# Nanobody variants against an ASCH domain-containing protein

The nanobody (VHH) covers a mostly helical surface of its target, an ASCH domain-containing protein. One helix presents hydrophobic side chains between two aspartates, and beside it lie a loop and a second helix near the N-terminus.

Target sequence: MLIKLEVLEKIKSGEITLQFRRWRRRTVKAGGTLKTKVGVLQIGAITPIRAEDVTDTDARRAGFRDVADFLVWLDTMKQGELDRIEVSYKGE

Starting nanobody: EVQLVESGGGVVQPGGSLRLSCAASGFTFSDHPMSWVRQAPGKGPEWVSSILRTGGKKLYADSVKGRFTISRDNSKNTLYLQMNSLRPEDTALYYCARDFRIYPGRDNYYSSQGTLVTVSS

Folding the sequences together gives this model.
Amino acid sequence: MLIKLEVLEKIKSGEITLQFRRWRRRTVKAGGTLKTKVGVLQIGAITPIRAEDVTDTDARRAGFRDVADFLVWLDTMKQGELDRIEVSYKGE
Amino acid sequence: EVQLVESGGGVVQPGGSLRLSCAASGFTFSDHPMSWVRQAPGKGPEWVSSILRTGGKKLYADSVKGRFTISRDNSKNTLYLQMNSLRPEDTALYYCARDFRIYPGRDNYYSSQGTLVTVSS
């Protein structure tokens, strides 16, 4: 699971608490951890979700302005199953 | 190379209408969501509208909903914005963008130079 540095810093600060991924195969496990350039991330629940079920609240937790911003971003991705991934900063 | 060229701007009275066009080249137009963004003098960019790659989903800022209609013709590589019931606050430089994103650290987007819309009595 690749995360850009600016997003990693916002996860570290607590501004971002969700990630969305459209993938053919999951690269992280629920309850697992991910080593990154800013430290270790905690992976929480990974929940399959339909794009139409994403809320403004969840979009904002992932760093989008709203659902409209999220949907435009999602439309730039290749087809695949959409997962809602809870993330937090565990430590350095 | 990606090129976006817009036209259709001008000066209109309040309540008037304009239709903007954006001609795209240098990429597979039908593979990308397209957007209209505007920038009023002295202000930052404001997202106006987006249309997903198939044209089946159209998204609008609350400030333009019901007055503006986005559309695309994938066979002509052209994006449109029909602007009705124009108001002075719609005065801005309007530009089209491919893969527009507000959030930094996401994929890059491409944009045009813009076409000026002035709504004045």

All structures and outcomes here reflect how a prediction model sees the interface, and none is a lab measurement. Numbering is sequential along each chain and follows no antibody scheme. Swaps are always in the binder, and each variant is compared with the baseline, the best design up to that point.

## 1. T28S/R53K/R101I

Binder T28 has no steady contact. R53 forms a salt bridge with target D75 and hydrogen bonds with D75 and M77, while R101 lies against target W73 and hydrogen-bonds to T76. Together, the swaps are predicted to improve binding, and this variant becomes the baseline.

S28 stays uninvolved, and K53 keeps the D75 hydrogen bonds but loses the salt bridge and the M77 bond. I101 meets target V72 and W73, and binder Y103 gains contacts with target V7, Q19 and F64. Better hydrophobic packing may explain the gain, though this variant isolates no single swap.

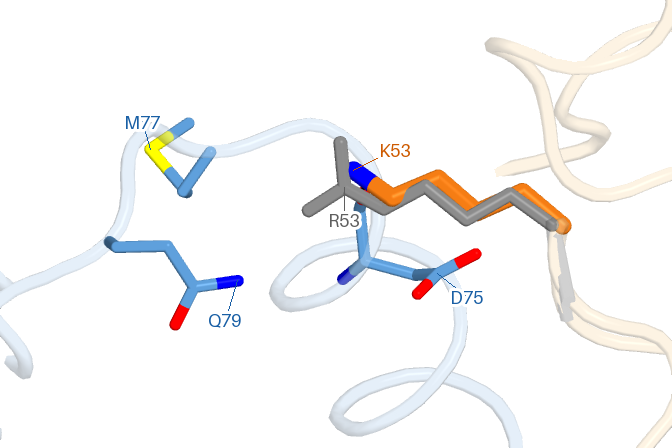
R53K beside target D75, M77 and Q79, with the old side chain gray, the new one orange and target residues blue. Here and below, any dashes link polar atoms that lie close in one sampled model; the text follows the consensus of the predictions, so the two can differ.

## 2. I102L

Binder I102 rests against target R65, and its backbone hydrogen-bonds to D69. On this prediction, I102L would make binding about the same, so the baseline stays.

Leucine keeps both contacts. The two side chains are similar in size and character, which probably makes them interchangeable here.

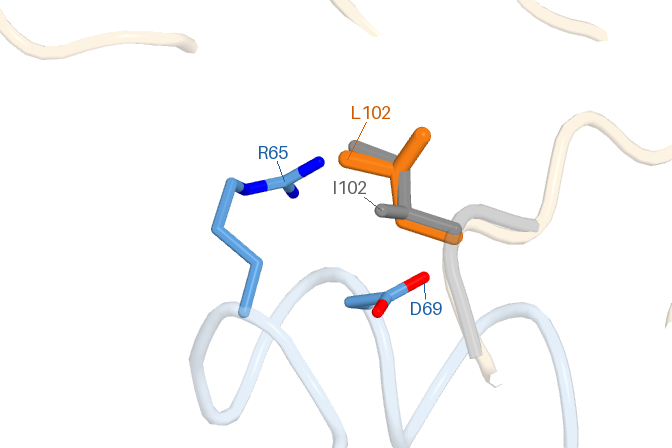
I102L with target R65 and D69.

## 3. I101R

This swap restores the starting arginine where I101 touches target V72 and W73. In the model, I101R weakens binding to the target and is dropped.

Arginine keeps only W73, and the pose shifts. Binder I102 and Y103 gain contacts, but binder W47 loses target R65 and A68, and binder L59 loses target L71. A long, charged side chain seems to fit this hydrophobic spot poorly.

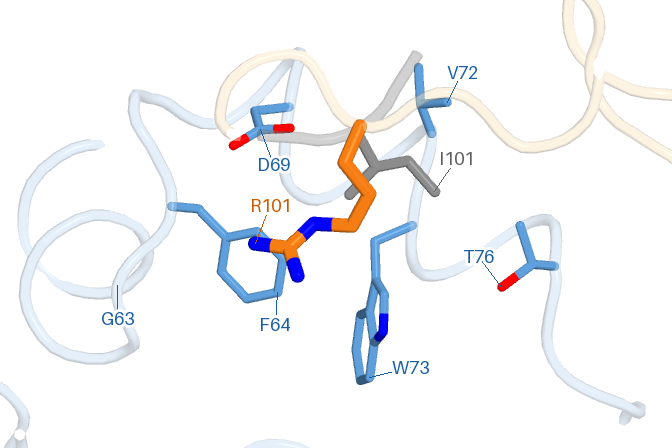
I101R with target D69, V72, W73 and T76.

## 4. P33A/I101N/I102F

Binder P33 sits against target V72, D75 and T76. I101 touches target V72 and W73, and I102 contacts R65 and D69. Here is the computed call for the three swaps: binding is roughly flat, and the baseline stands.

A33 only grazes the helix and N101 loses V72, while F102 adds packing against D69. Losses and gains may be cancelling.

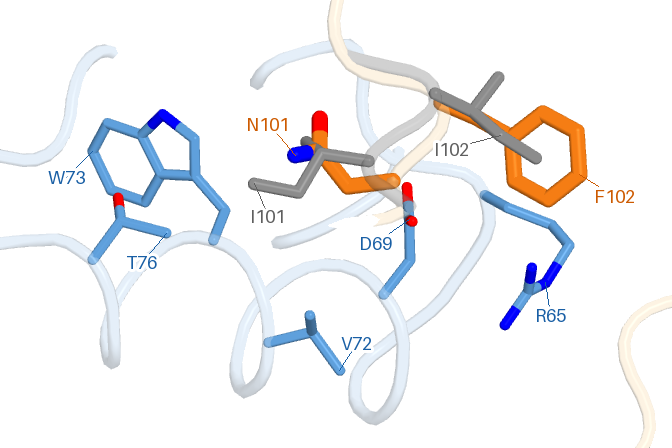
I101N and I102F with target R65, D69, V72, W73 and T76.

## 5. P33N/F100N/Y103S

Binder P33 covers target V72, D75 and T76, while F100 just brushes D69 and V72. Binder Y103 lies against target V7 and F64 and hydrogen-bonds to Q19. The combination greatly weakens predicted binding and is not kept.

The binder cannot be placed reliably, so its new contacts are unknown. Replacing three rings with small polar groups probably removes too much packing surface.

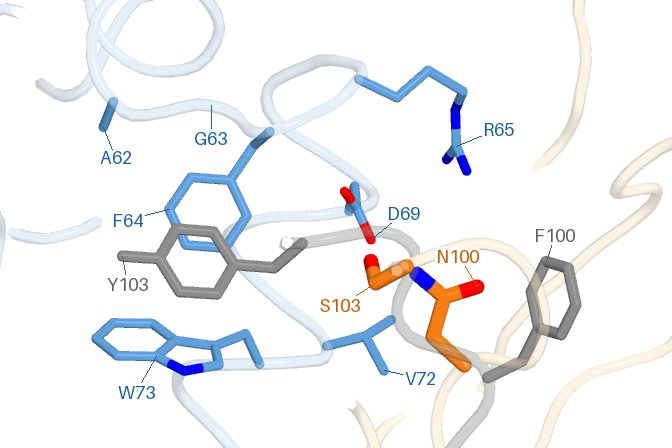
F100N and Y103S laid onto the baseline pose, near target F64, D69, V72 and W73.

## 6. Y103I

Binder Y103 spans three separate stretches of the target, at V7, Q19 and F64. On this prediction, Y103I would make binding weaker, so tyrosine stays.

Isoleucine touches only target D69. Binder I101 also loses target W73, and I102 loses its backbone bond to D69. A short, branched side chain apparently cannot replace the tyrosine's ring and hydroxyl, which may also help seat the surrounding loop.

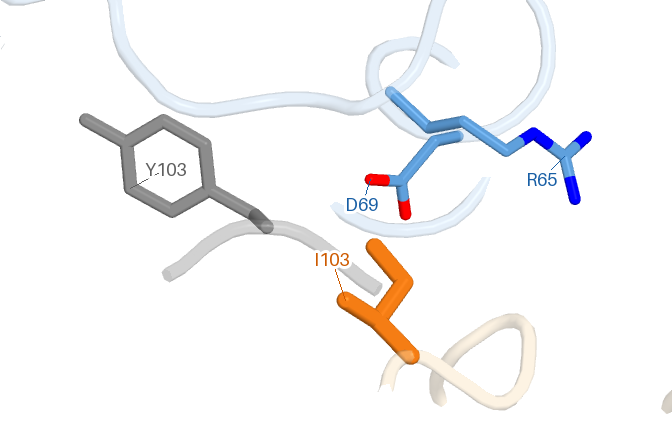
Y103I near target R65 and D69, with the baseline binder laid onto the new pose.

## 7. L52S/Y103D/G105I

Binder L52 leans on target V72 and D75, and Y103 contacts V7, Q19 and F64. The backbone of binder G105 hydrogen-bonds to target K4 and E6. These swaps sharply weaken modelled binding to the target and are discarded.

No dependable pose emerges. Lost packing at 52 and 103, an added negative charge and a stiffer backbone at 105 could each contribute.

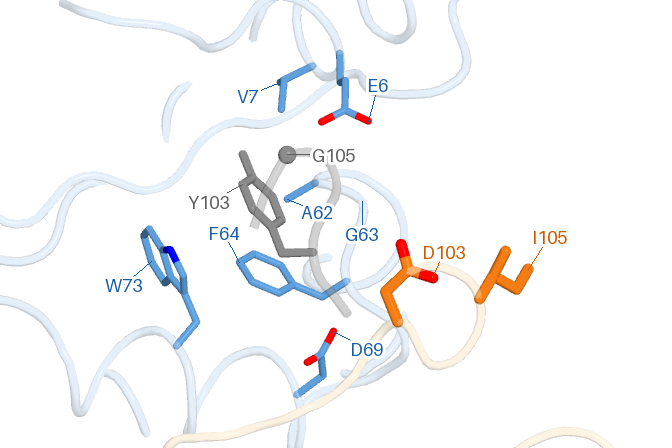
Y103D and G105I laid onto the baseline pose, near target E6, V7, F64 and D69.

## 8. L52N

Binder L52 contacts V72 and D75 on the target's main helix. Here is the call for L52N: predicted binding is far down, and the baseline is retained.

The model finds no convincing placement. Asparagine is close to leucine in size, so the likely problem is a polar amide facing the valine.

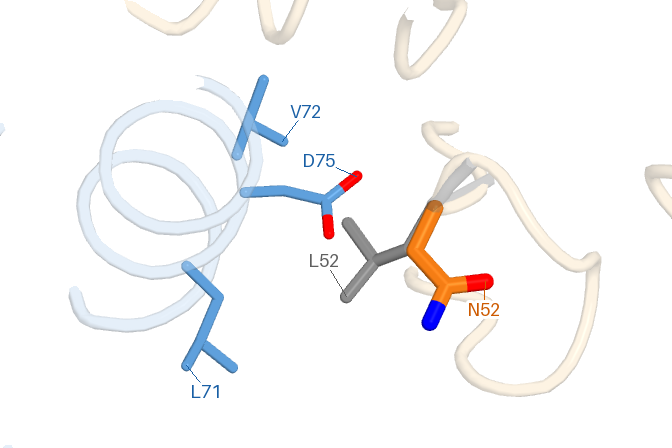
L52N laid onto the baseline pose, near target L71, V72 and D75.

## 9. K53Y

Binder K53 lies along target D75 and hydrogen-bonds with it. K53Y is expected to weaken binding greatly and is set aside.

The pose is too uncertain to read contacts from. Arginine and lysine both fit here, which suggests that this end of the helix suits a flexible, positive side chain more than a rigid ring.

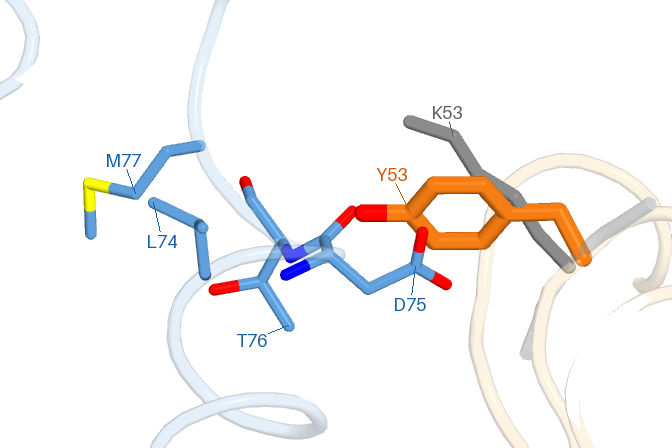
K53Y laid onto the baseline pose, near target L74, D75, T76 and M77.

## 10. L52N/I102H/Y103F

Binder L52 touches target V72 and D75, I102 contacts R65 and D69, and Y103 reaches V7, Q19 and F64. On this prediction, the three swaps would make binding much weaker, and none is carried forward.

The complex has no reliable structure. L52N alone causes a large drop, so this variant says little about the other two swaps.

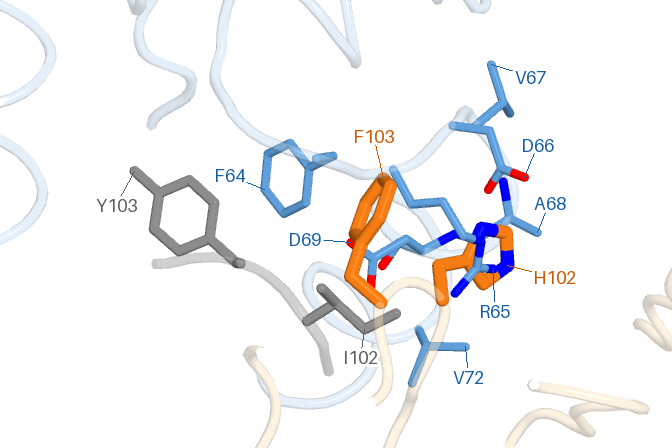
I102H and Y103F laid onto the baseline pose, near target F64, R65 and D69.

## 11. P104W

Binder P104 nestles against target K10 and G63. In the model, P104W weakens binding to the target, so proline remains.

Tryptophan touches target V7, G63 and F64, but its neighbors lose contacts: binder I101 with target V72, Y103 with Q19, and G105 with K4. The bulky ring may compete with Y103 for space, or the loop may need proline's rigidity.

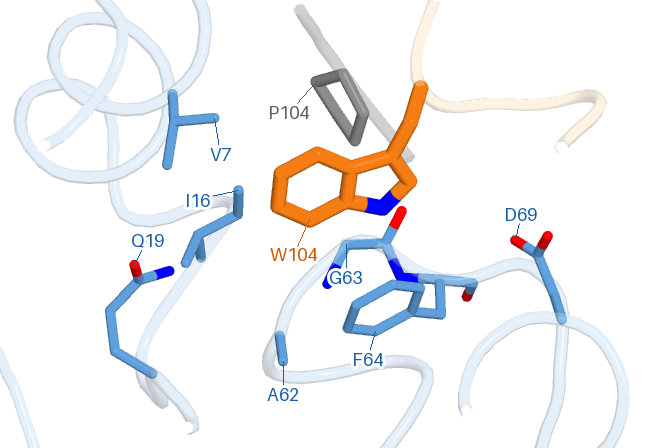
P104W with target V7, Q19, G63 and F64.

## 12. L52Q

Glutamine replaces the leucine that rests on target V72 and D75. Here is the computed call for L52Q: binding is steeply down, and leucine stays.

Again there is no trustworthy pose. An amide longer than asparagine also fares badly, supporting the inference that this position needs a hydrophobic side chain.

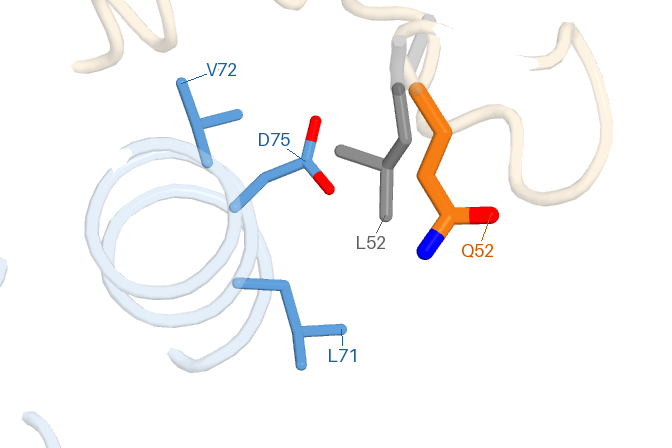
L52Q laid onto the baseline pose, near target L71, V72 and D75.

## 13. I102F

Binder I102 meets target R65 with its side chain and D69 with its backbone. I102F improves predicted binding and joins the baseline.

Phenylalanine keeps both contacts and also presses against D69. Its broad ring probably covers this surface better than isoleucine or leucine can. The accompanying swaps in variant 4 may have masked that benefit.

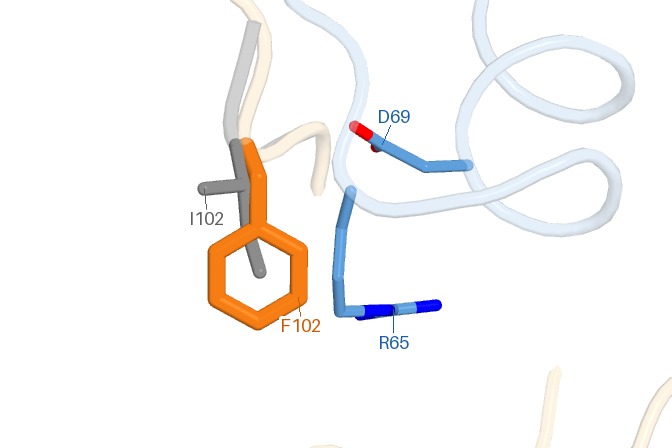
I102F with target R65 and D69.

## 14. I101S

Binder I101, now next to F102, touches target V72 and W73. On this prediction, I101S would make binding stronger, and it is carried forward.

Serine trades that packing for a hydrogen bond to target D69. Binder P104 and R106 gain packing against target G63 and T76 respectively, while binder W47 loses target R65. Position 101 thus need not be hydrophobic: a small hydroxyl appears to engage D69 without the bulk of arginine.

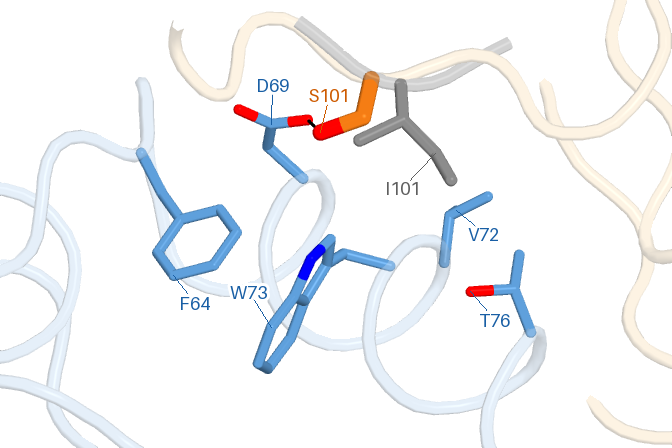
I101S with target D69, V72, W73 and T76.

## 15. P33A

The ring of binder P33 fits against target V72, D75 and T76. P33A weakens modelled binding to the target and is left out.

Alanine makes only glancing contact with V72 and D75. Binder R106 also loses target T76, though binder W47 regains R65. A methyl group probably cannot fill the space that proline occupies.

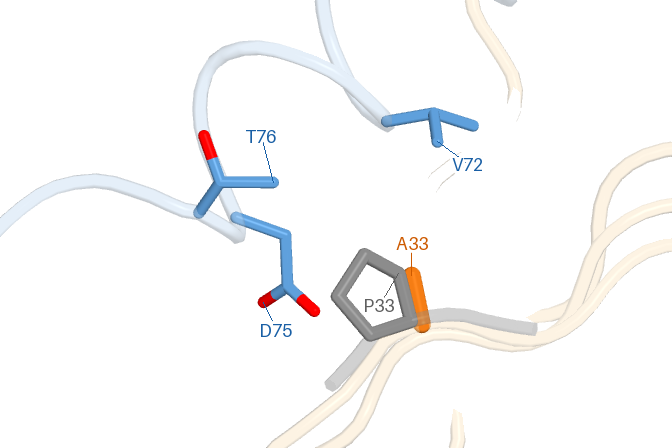
P33A with target V72, D75 and T76.

## 16. R106N

Binder R106 touches target T76 and hydrogen-bonds to it. Here is the call for R106N: predicted binding is up, and the variant becomes the baseline.

Asparagine leaves T76 and only skims target W73, while binder S101 gains packing against W73. These contacts do not clearly explain the gain, although a shorter side chain may let the loop settle better.

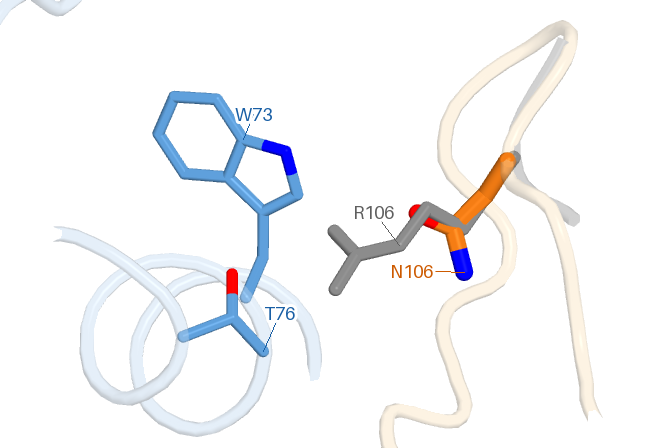
R106N with target W73 and T76.

## The resulting design

The best design overall is variant 16, which carries T28S/R53K/R101S/I102F/R106N relative to the start. Its predicted binding is far better than the starting nanobody's, and its interface is modelled with confidence.

Final nanobody: EVQLVESGGGVVQPGGSLRLSCAASGFSFSDHPMSWVRQAPGKGPEWVSSILKTGGKKLYADSVKGRFTISRDNSKNTLYLQMNSLRPEDTALYYCARDFSFYPGNDNYYSSQGTLVTVSS

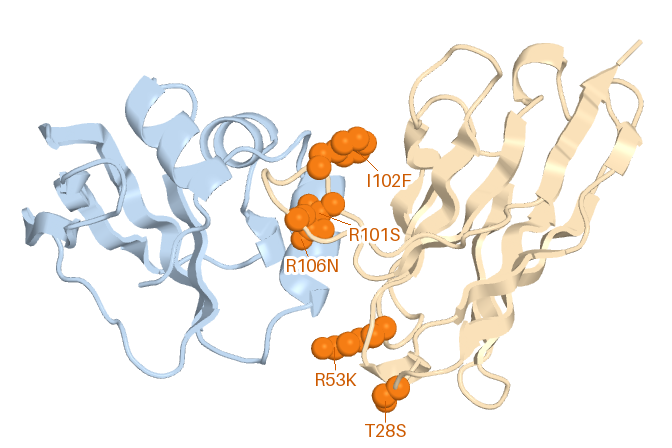
The final complex, with the target pale blue, the binder pale orange and the side chains that differ from the start as orange spheres.

## What this target wants from a binder

The predictions favor close coverage of the target helix around V72, D75 and T76. That means proline at binder position 33, hydrophobic leucine at 52 and a flexible, positive residue such as lysine at 53. Binder W47 and L59 extend the coverage to target A68 and L71, though neither is varied here.

In the binder's third antigen-binding loop, they favor serine at 101 to hydrogen-bond with target D69, phenylalanine at 102 over target R65 and D69, and tyrosine at 103 to reach target V7, Q19, F64 and W73. Proline is preferred to tryptophan at 104, and asparagine to arginine at 106.

The predictions argue against polar amides at 52, tyrosine at 53 and arginine at 101, and against trading the rings of P33 or Y103 for smaller side chains.